The binder covers a largely helical face of a bacterial RelE/ParE family toxin from a type II toxin-antitoxin system. This surface mixes hydrophobic and charged side chains and extends onto a neighbouring strand. All structures and binding outcomes here are computed, not measured.

Target sequence: MTGKKKAGRSLDILWSDRAKDDLAAIGDYIAADNPRAAMQWVDKLISDIERAAAMPLAGRIVPEYADRRDIREVFRRTYRIVYRVRDEAIEVLTIFEGHRVFPEEAIDREK

Starting binder sequence: EEEFDEEDLFDEDDDEEEEEEEEGGGSAEDDLRILYKTFMKLMRRVLRRARKNGPPINDSSVKTRIEILIELFVRLKRPLLRRLQ

Co-folded model of the target and the binder:
Amino acid sequence: MTGKKKAGRSLDILWSDRAKDDLAAIGDYIAADNPRAAMQWVDKLISDIERAAAMPLAGRIVPEYADRRDIREVFRRTYRIVYRVRDEAIEVLTIFEGHRVFPEEAIDREK
Amino acid sequence: EEEFDEEDLFDEDDDEEEEEEEEGGGSAEDDLRILYKTFMKLMRRVLRRARKNGPPINDSSVKTRIEILIELFVRLKRPLLRRLQ
Repeated sequence: MTGKKKAGRSLDILWSDRAKDDLAAIGDYIAADNPRAAMQWVDKLISDIERAAAMPLAGRIVPEYADRRDIREVFRRTYRIVYRVRDEAIEVLTIFEGHRVFPEEAIDREK
Repeated sequence: EEEFDEEDLFDEDDDEEEEEEEEGGGSAEDDLRILYKTFMKLMRRVLRRARKNGPPINDSSVKTRIEILIELFVRLKRPLLRRLQ
């Protein structure tokens, strides 16, 4: 399998509806305490996703789905950012705090 | 506790160096002012990166980032506005 691409062009980023909702909910939670921190955190998390699009296979294979080499994750502090690698895109599936139960329905969103 | 180096956050768009001053109150007005300043700063940075170097990402990613930040800003200001009235 030769799914590894050379650096120089980032893949497109597709956002599932769940991932957008996850991001918004996390932002709301942080903003109850610190609105500035919420905006900055969301911006940094999006930057993490953009970096993943530039190097899709650098993300860790998700341990809960170790036989799925196309399901990867990167981390921001205690948050897990889970995405699927596709031919020309990464698809952000879910974003959640790592102590929570893995949201399996986010992965079940297969075509 | 890990403050990562902010090279990407410190582009040449650093014309407005402002010392962060806590005004000593958690008033809704102060929170709203901070939210607005933060949103405008982030938006300027996103647009500058899209123009200056061409992002390592395509235009749809820039559009999505802008849309998400706008949506978050709208959601966060709503409860603050309610506290003002």

The starting minibinder has 85 residues, with a long acidic loop and two helices that meet the target. Every mutation is in the binder. Each design is built on and compared with the template, the leading design at that point.

## Design 1: position 65

Problem: Arg65, in helix 2, forms salt bridges with target Asp43 and Glu50, hydrogen-bonds to Ser47 and the Asp43 backbone, and rests against Ile46. Does binding get worse or better with the Arg65 to Tyr variant?

Solution: Worse, the prediction says. No reliable binding arrangement emerges, so new contacts cannot be read. A long, rigid ring may fit poorly where the flexible arginine lay.

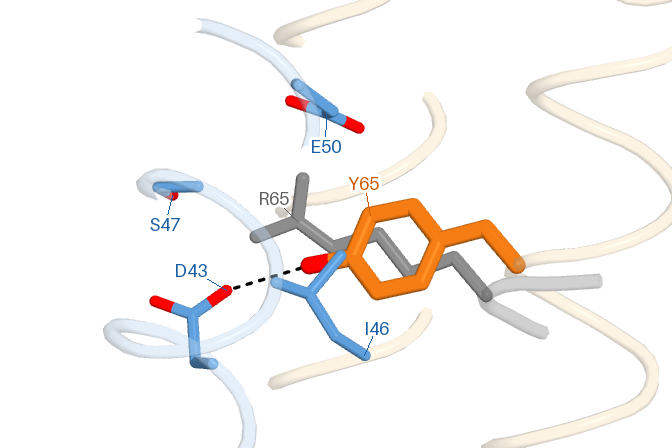
Arg65 to Tyr beside target Asp43, Ile46, Ser47 and Glu50, with the old side chain gray, the new one orange and target residues blue. In every panel, a dashed line is a polar contact in that particular model; the discussion ignores those that don't recur across predictions.

## Design 2: position 31

Problem: Asp31, in helix 1, only grazes target Pro35. Is the Asp31 to Glu variant a stronger binder?

Solution: Yes, it is predicted to be stronger, and it becomes the template. Glu31 makes no lasting contact, but the binder repositions: Leu69 gains target Asp43, while Leu76 loses target Met39. The benefit may be indirect, as glutamate suits helices better than aspartate.

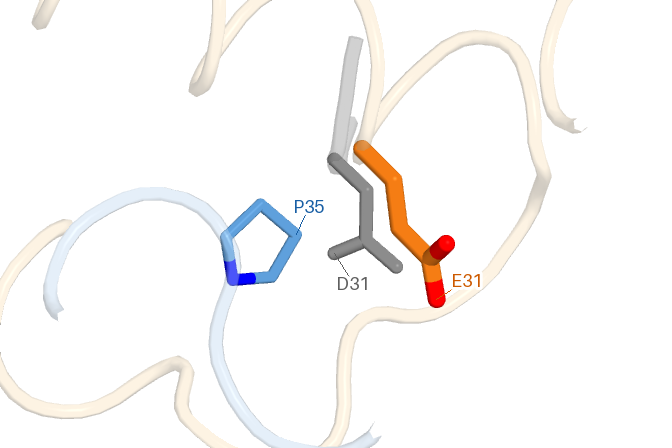
Asp31 to Glu near target Pro35.

## Design 3: position 76

Problem: Leu76, in helix 2, leans on target Ala31. Is Leu76 to Ile affinity-enhancing, affinity-reducing or affinity-neutral?

Solution: Affinity-enhancing, as modelled, so it is carried forward. The binder resettles, and Ile76 touches both Ala31 and Pro35 of the target. Branching nearer the backbone probably suits this patch of small, nonpolar residues.

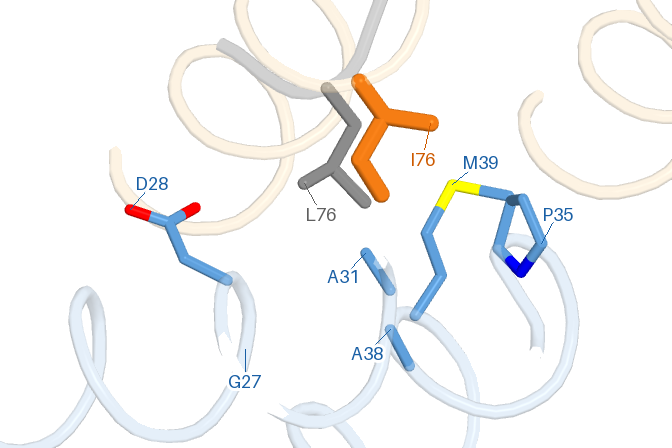
Leu76 to Ile among target Gly27, Asp28, Ala31, Pro35, Ala38 and Met39.

## Design 4: position 73

Problem: Phe73, in helix 2, lies against target Met39. Compared with the template, does Phe73 to Tyr improve binding?

Solution: No, predicted binding is on a par, and the template stays. Tyr73 keeps the contact, although binder Thr38 loses its own with Met39. Either ring seems able to cover the methionine.

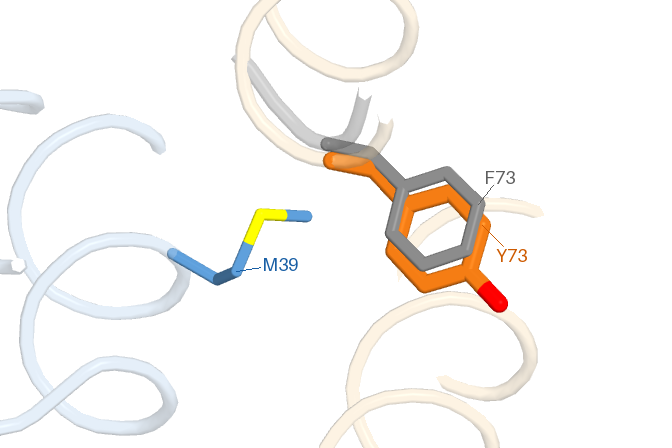
Phe73 to Tyr beside target Met39.

## Design 5: positions 11 and 34

Problem: Loop residue Asp11 has no regular target partner, while Ile34 in helix 1 touches target Arg36. With Asp11 to Gln and Ile34 to Ala together, does binding to the target get worse or better?

Solution: Most likely neither, by the prediction. Gln11 stays free, Ala34 still reaches Arg36, and binder Leu35 now touches it too, perhaps compensating for the smaller side chain.

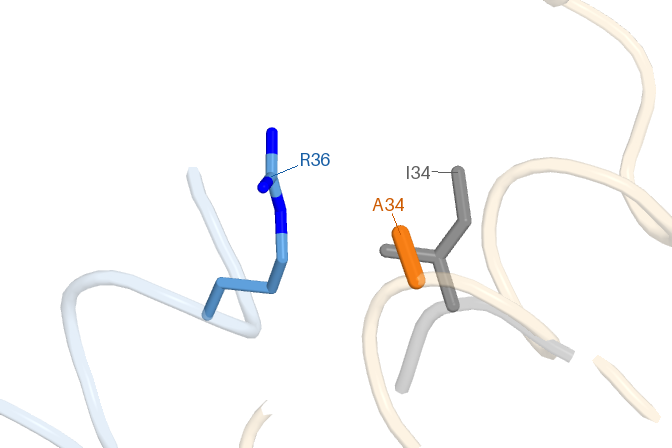
Ile34 to Ala beside target Arg36.

## Design 6: position 12

Problem: Glu12, in the acidic loop, makes no consistent target contact. Is the Glu12 to Ala variant a stronger binder?

Solution: No, it is expected to bind about as well. The binder moves, but Ala12 finds no partner, suggesting that this charge contributes little.

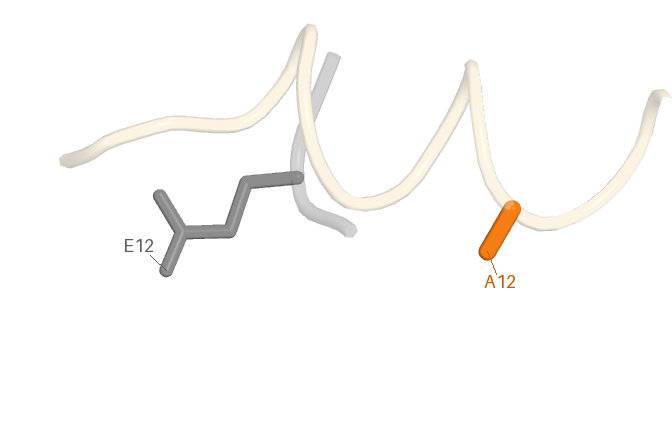
Glu12 to Ala, with the old binder overlaid on the new pose and no target residue close enough to draw.

## Design 7: positions 10 and 22

Problem: In the loop, Phe10 has no lasting contact and Glu22 just brushes target Arg36. How would you categorise the effect on affinity of Phe10 to Asp with Glu22 to Gly?

Solution: Affinity-neutral in the model. Neither new residue holds the target, and the glancing contact with Arg36 appears dispensable.

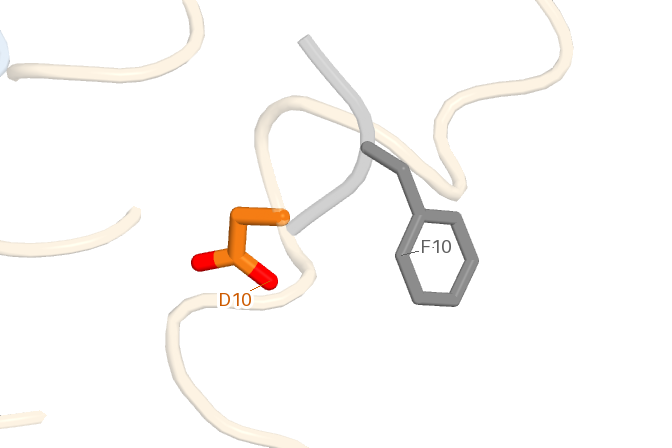
Phe10 to Asp, with the old binder overlaid on the new pose and no target residue within drawing range.

## Design 8: positions 11 and 26

Problem: Loop residues Asp11 and Gly26 both lack stable target contacts. Do Asp11 to Glu and Gly26 to Glu improve on the template?

Solution: No, computed binding is comparable. Neither glutamate engages the target, so the added negative charge probably just faces solvent.

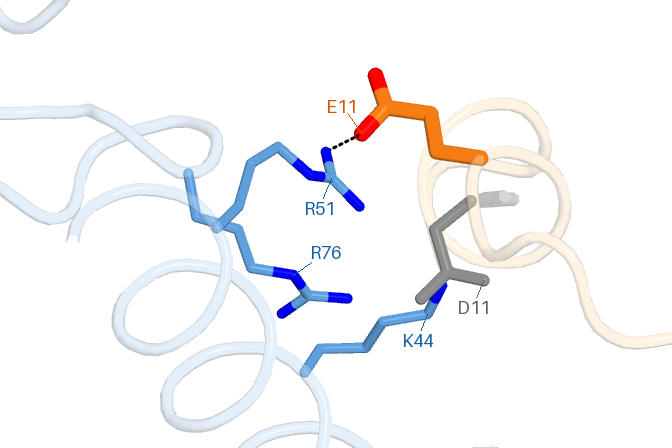
Asp11 to Glu with target Lys44, Arg51 and Arg76.

## Design 9: positions 38 and 42

Problem: In helix 1, Thr38 touches target Arg36 and Met39, and Leu42 touches target Met39 and Asp43. Is binding better or worse with Thr38 to Val and Leu42 to Lys?

Solution: Worse, according to the prediction. Val38 keeps the threonine's partners. Lys42 meets target Gln40 and forms a salt bridge with Asp43 but leaves Met39, which binder Ile76 now reaches. The salt bridge may not repay the lost hydrophobic contact, though neither mutation is tested alone.

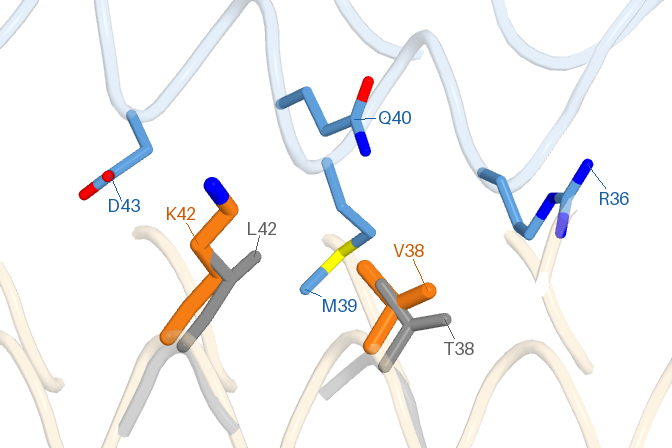
Thr38 to Val and Leu42 to Lys beside target Arg36, Met39, Gln40 and Asp43.

## Design 10: position 4

Problem: Phe4, early in the loop, has no settled target contact. Is the Phe4 to Lys variant a stronger binder?

Solution: No, it is predicted to bind about as well. Lys4 is also unengaged, so this position probably lies outside the interface. Binder Arg45 loses its salt bridge with target Asp43 at no evident cost.

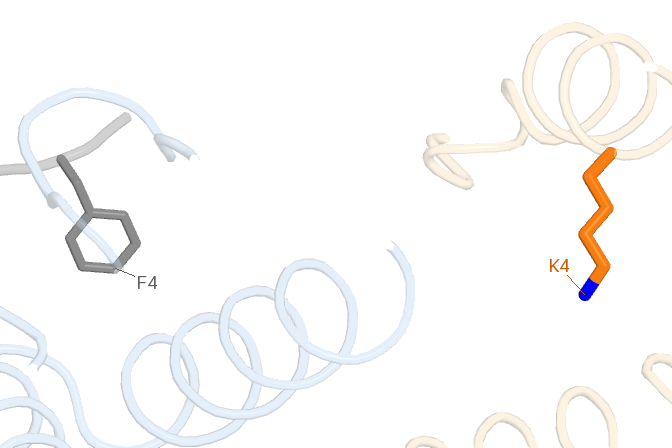
Phe4 to Lys, with the old binder overlaid on the new pose and no target residue near enough to show.

## Design 11: position 35

Problem: Leu35, in helix 1, nestles against target Pro35 and Met39. Does Leu35 to Trp enhance affinity, reduce it or leave it unchanged?

Solution: It is predicted to reduce affinity sharply. The model cannot place the binder with confidence. The indole is probably too bulky for the space leucine fills.

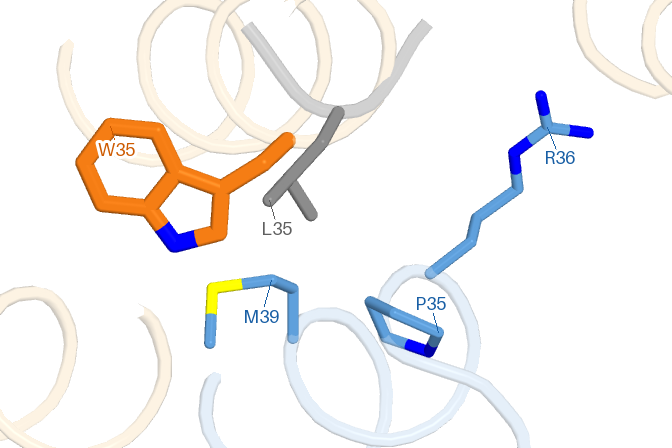
Leu35 to Trp beside target Pro35, Arg36 and Met39.

## Design 12: position 4

Problem: The template retains Phe4, with no regular target partner. Does Phe4 to Leu improve binding?

Solution: No, modelled binding is on a par. Leu4 stays unengaged. With aromatic, charged and aliphatic residues all faring alike, side-chain chemistry seems to matter little here.

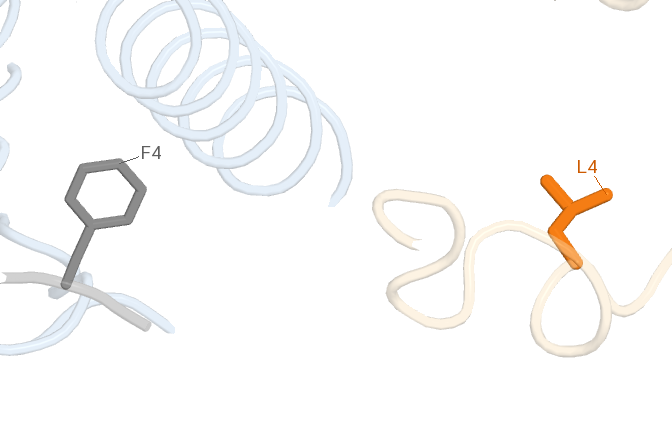
Phe4 to Leu, with the old binder overlaid on the new pose and no target residue close enough to draw.

## Design 13: position 65

Problem: Arg65 engages target Asp43, Ile46, Ser47 and Glu50. Does the Arg65 to Lys variant bind the target worse or better than the template does?

Solution: Most likely neither, as computed. Despite some repositioning, Lys65 keeps the salt bridges, the Ile46 contact and the Ser47 hydrogen bond, losing only the bond to the Asp43 backbone. Another slender, positive side chain apparently does the same job.

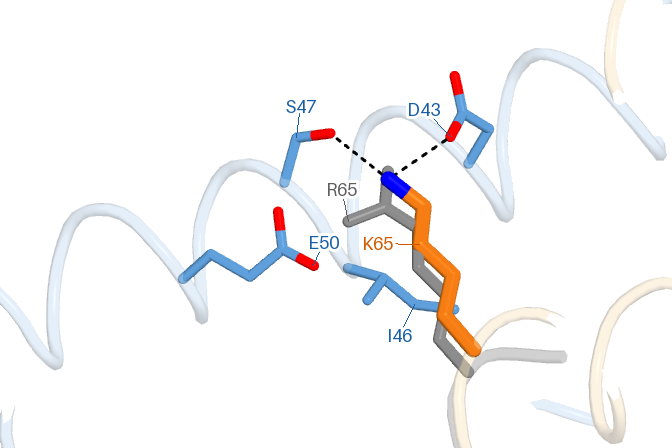
Arg65 to Lys beside target Asp43, Ile46, Ser47 and Glu50.

## Design 14: positions 6 and 42

Problem: Loop residue Glu6 has no lasting contact, while Leu42 rests on target Met39 and Asp43. Do Glu6 to Pro and Leu42 to Val give a stronger binder?

Solution: No, the predicted binder is much weaker. Pro6 remains free and Val42 keeps only Asp43. As the binder moves, its Phe73 loses target Met39, Ile68 loses target Ile46, and Arg65 loses its bond to the Asp43 backbone. Valine may be too short to support this packing, although the proline's role cannot be separated.

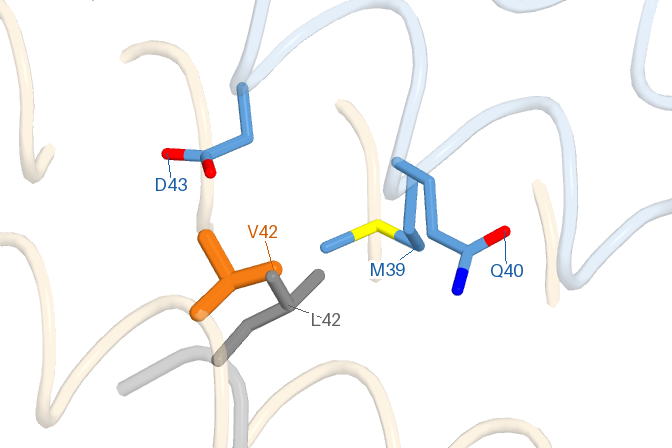
Leu42 to Val beside target Met39, Gln40 and Asp43.

## Design 15: position 69

Problem: Leu69, in helix 2, sits against target Val42. Is Leu69 to Trp affinity-enhancing, affinity-reducing or affinity-neutral?

Solution: Strongly affinity-reducing, by the prediction. No dependable bound arrangement appears. This position lies in the middle of the interface, where tryptophan probably has no room.

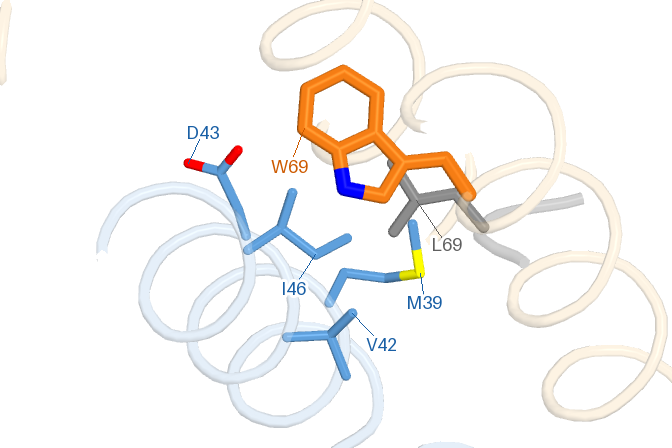
Leu69 to Trp among target Met39, Val42, Asp43 and Ile46.

## Design 16: position 65

Problem: Arg65 holds its polar links to target Asp43, Ser47 and Glu50 and touches Ile46. Does Arg65 to Trp improve on the template?

Solution: No, predicted binding declines steeply. Trp65 trades the polar links for packing against target Trp15, Leu45, Ile46 and Ile49. The binder is displaced: Arg49 gains target Glu50, but Thr38, Ile68 and Phe73 lose target Arg36, Ile46 and Met39, respectively. Accommodating the large ring seems to cost packing elsewhere.

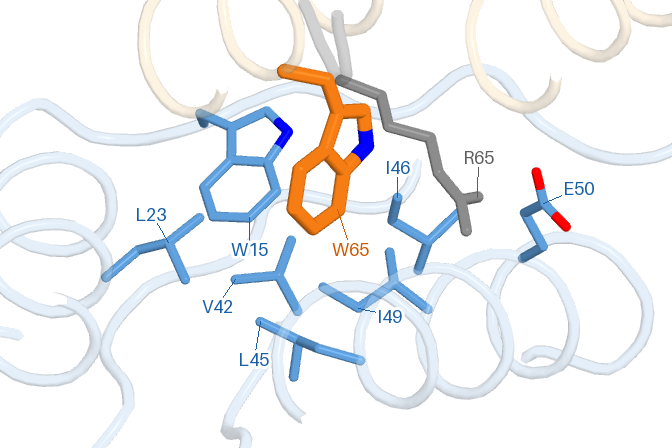
Arg65 to Trp among target Trp15, Leu45, Ile46, Ile49 and Glu50.

## Design 17: positions 34 and 65

Problem: Ile34 touches target Arg36, and Arg65 contacts target Asp43, Ile46, Ser47 and Glu50. Is binding better or worse with Ile34 to Leu and Arg65 to His?

Solution: Better, the model predicts, and both mutations enter the template. Leu34 keeps Arg36. His65 hydrogen-bonds to target Trp15 and Glu50 and fits against them and Ile46. The binder settles differently, its Leu35, Arg49 and Pro55 gaining target Arg36, Ser47 and Arg9, respectively. A compact polar ring may fit where Tyr and Trp do not, but neither mutation can take sole credit.

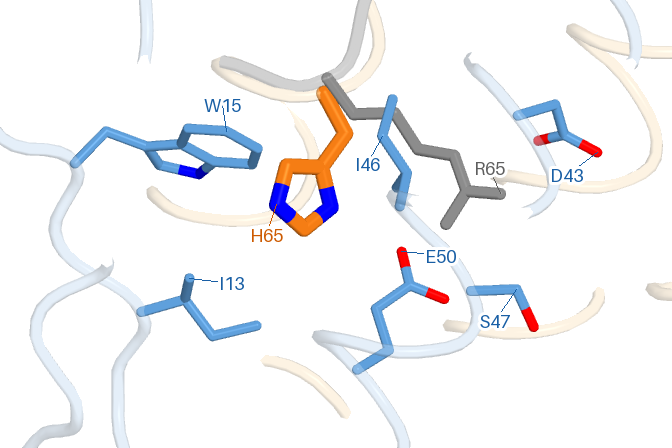
Arg65 to His among target Ile13, Trp15, Asp43, Ile46, Ser47 and Glu50.

## Design 18: position 55

Problem: Pro55, in the loop between the helices, touches target Arg9, Ser10 and Ala54. Is the Pro55 to His variant a stronger binder?

Solution: No, it is predicted to be weaker. His55 instead touches and hydrogen-bonds to target Asp12, and the binder rearranges. Binder Leu42 swaps target Met39 for Ile46, Arg45 gains links to target Glu50 and the Asp43 backbone, Thr38 loses target Gln40, and Arg49 loses its Asp43 salt bridge. Proline's rigidity may help keep the helices aligned on the target.

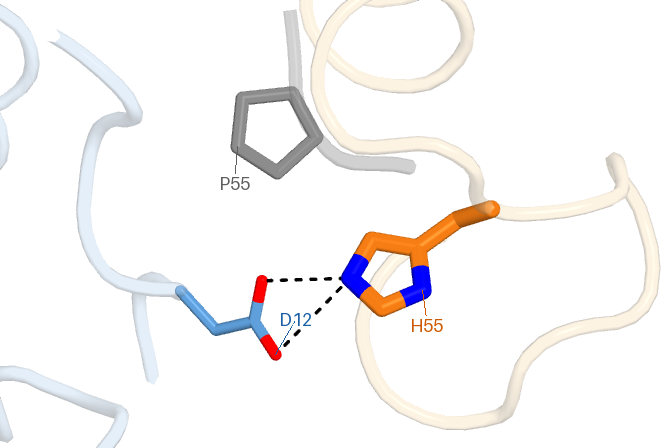
Pro55 to His near target Asp12, with the old binder overlaid on the new pose.

## Design 19: position 15

Problem: Asp15, in the acidic loop, has no consistent target partner. How would you categorise the effect of Asp15 to Arg on affinity?

Solution: Affinity-neutral, as computed, so the template stands. Arg15 finds no partner either, which probably explains why reversing the charge matters so little.

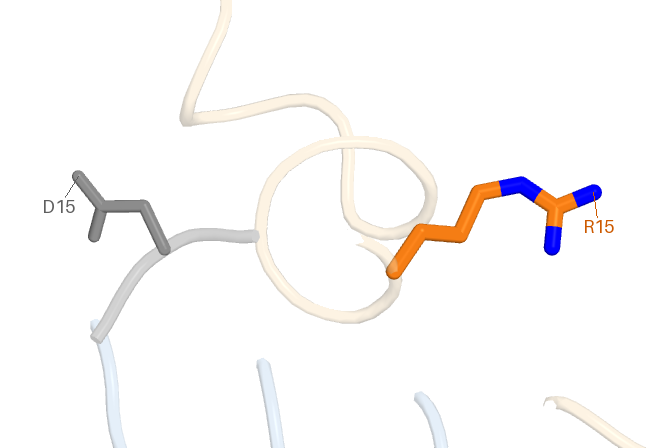
Asp15 to Arg, with the old binder overlaid on the new pose and no target residue within drawing range.

## The best design

Design 17 is the best overall, carrying Asp31 to Glu, Ile34 to Leu, Arg65 to His and Leu76 to Ile. It is predicted to bind far better than the start, with a confidently modelled interface.

Final sequence: EEEFDEEDLFDEDDDEEEEEEEEGGGSAEDELRLLYKTFMKLMRRVLRRARKNGPPINDSSVKTHIEILIELFVRIKRPLLRRLQ

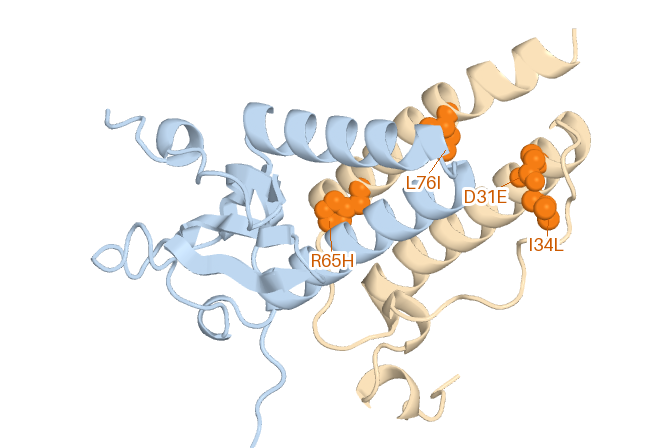
The final complex, with the target pale blue, the binder pale orange and side chains that differ from the start as orange spheres.

## What this target wants

The predictions favor hydrophobic cover around target Met39, supplied by binder Leu35, Phe39, Leu42, Leu72, Phe73 and Ile76, with Thr38 alongside. Binder Ile68 and Leu69 extend it to target Ile46. Positions 35, 42 and 69 appear best left as leucine, 76 prefers isoleucine to leucine, and 73 accepts either Phe or Tyr.

Around that core, they favor polar partners: binder Arg49 for target Asp43 and Glu50, Arg75 for target Asp28, and Asn58 and Ser61 for the target strand. Position 65 suits Arg or Lys, or His as paired with Leu34. Glu31 and Pro55 are worth keeping.

The predictions argue against Trp at 35, 65 or 69, Tyr at 65 and His at 55, and less conclusively against Lys or Val at 42. Mutations confined to the acidic loop leave predicted binding about the same.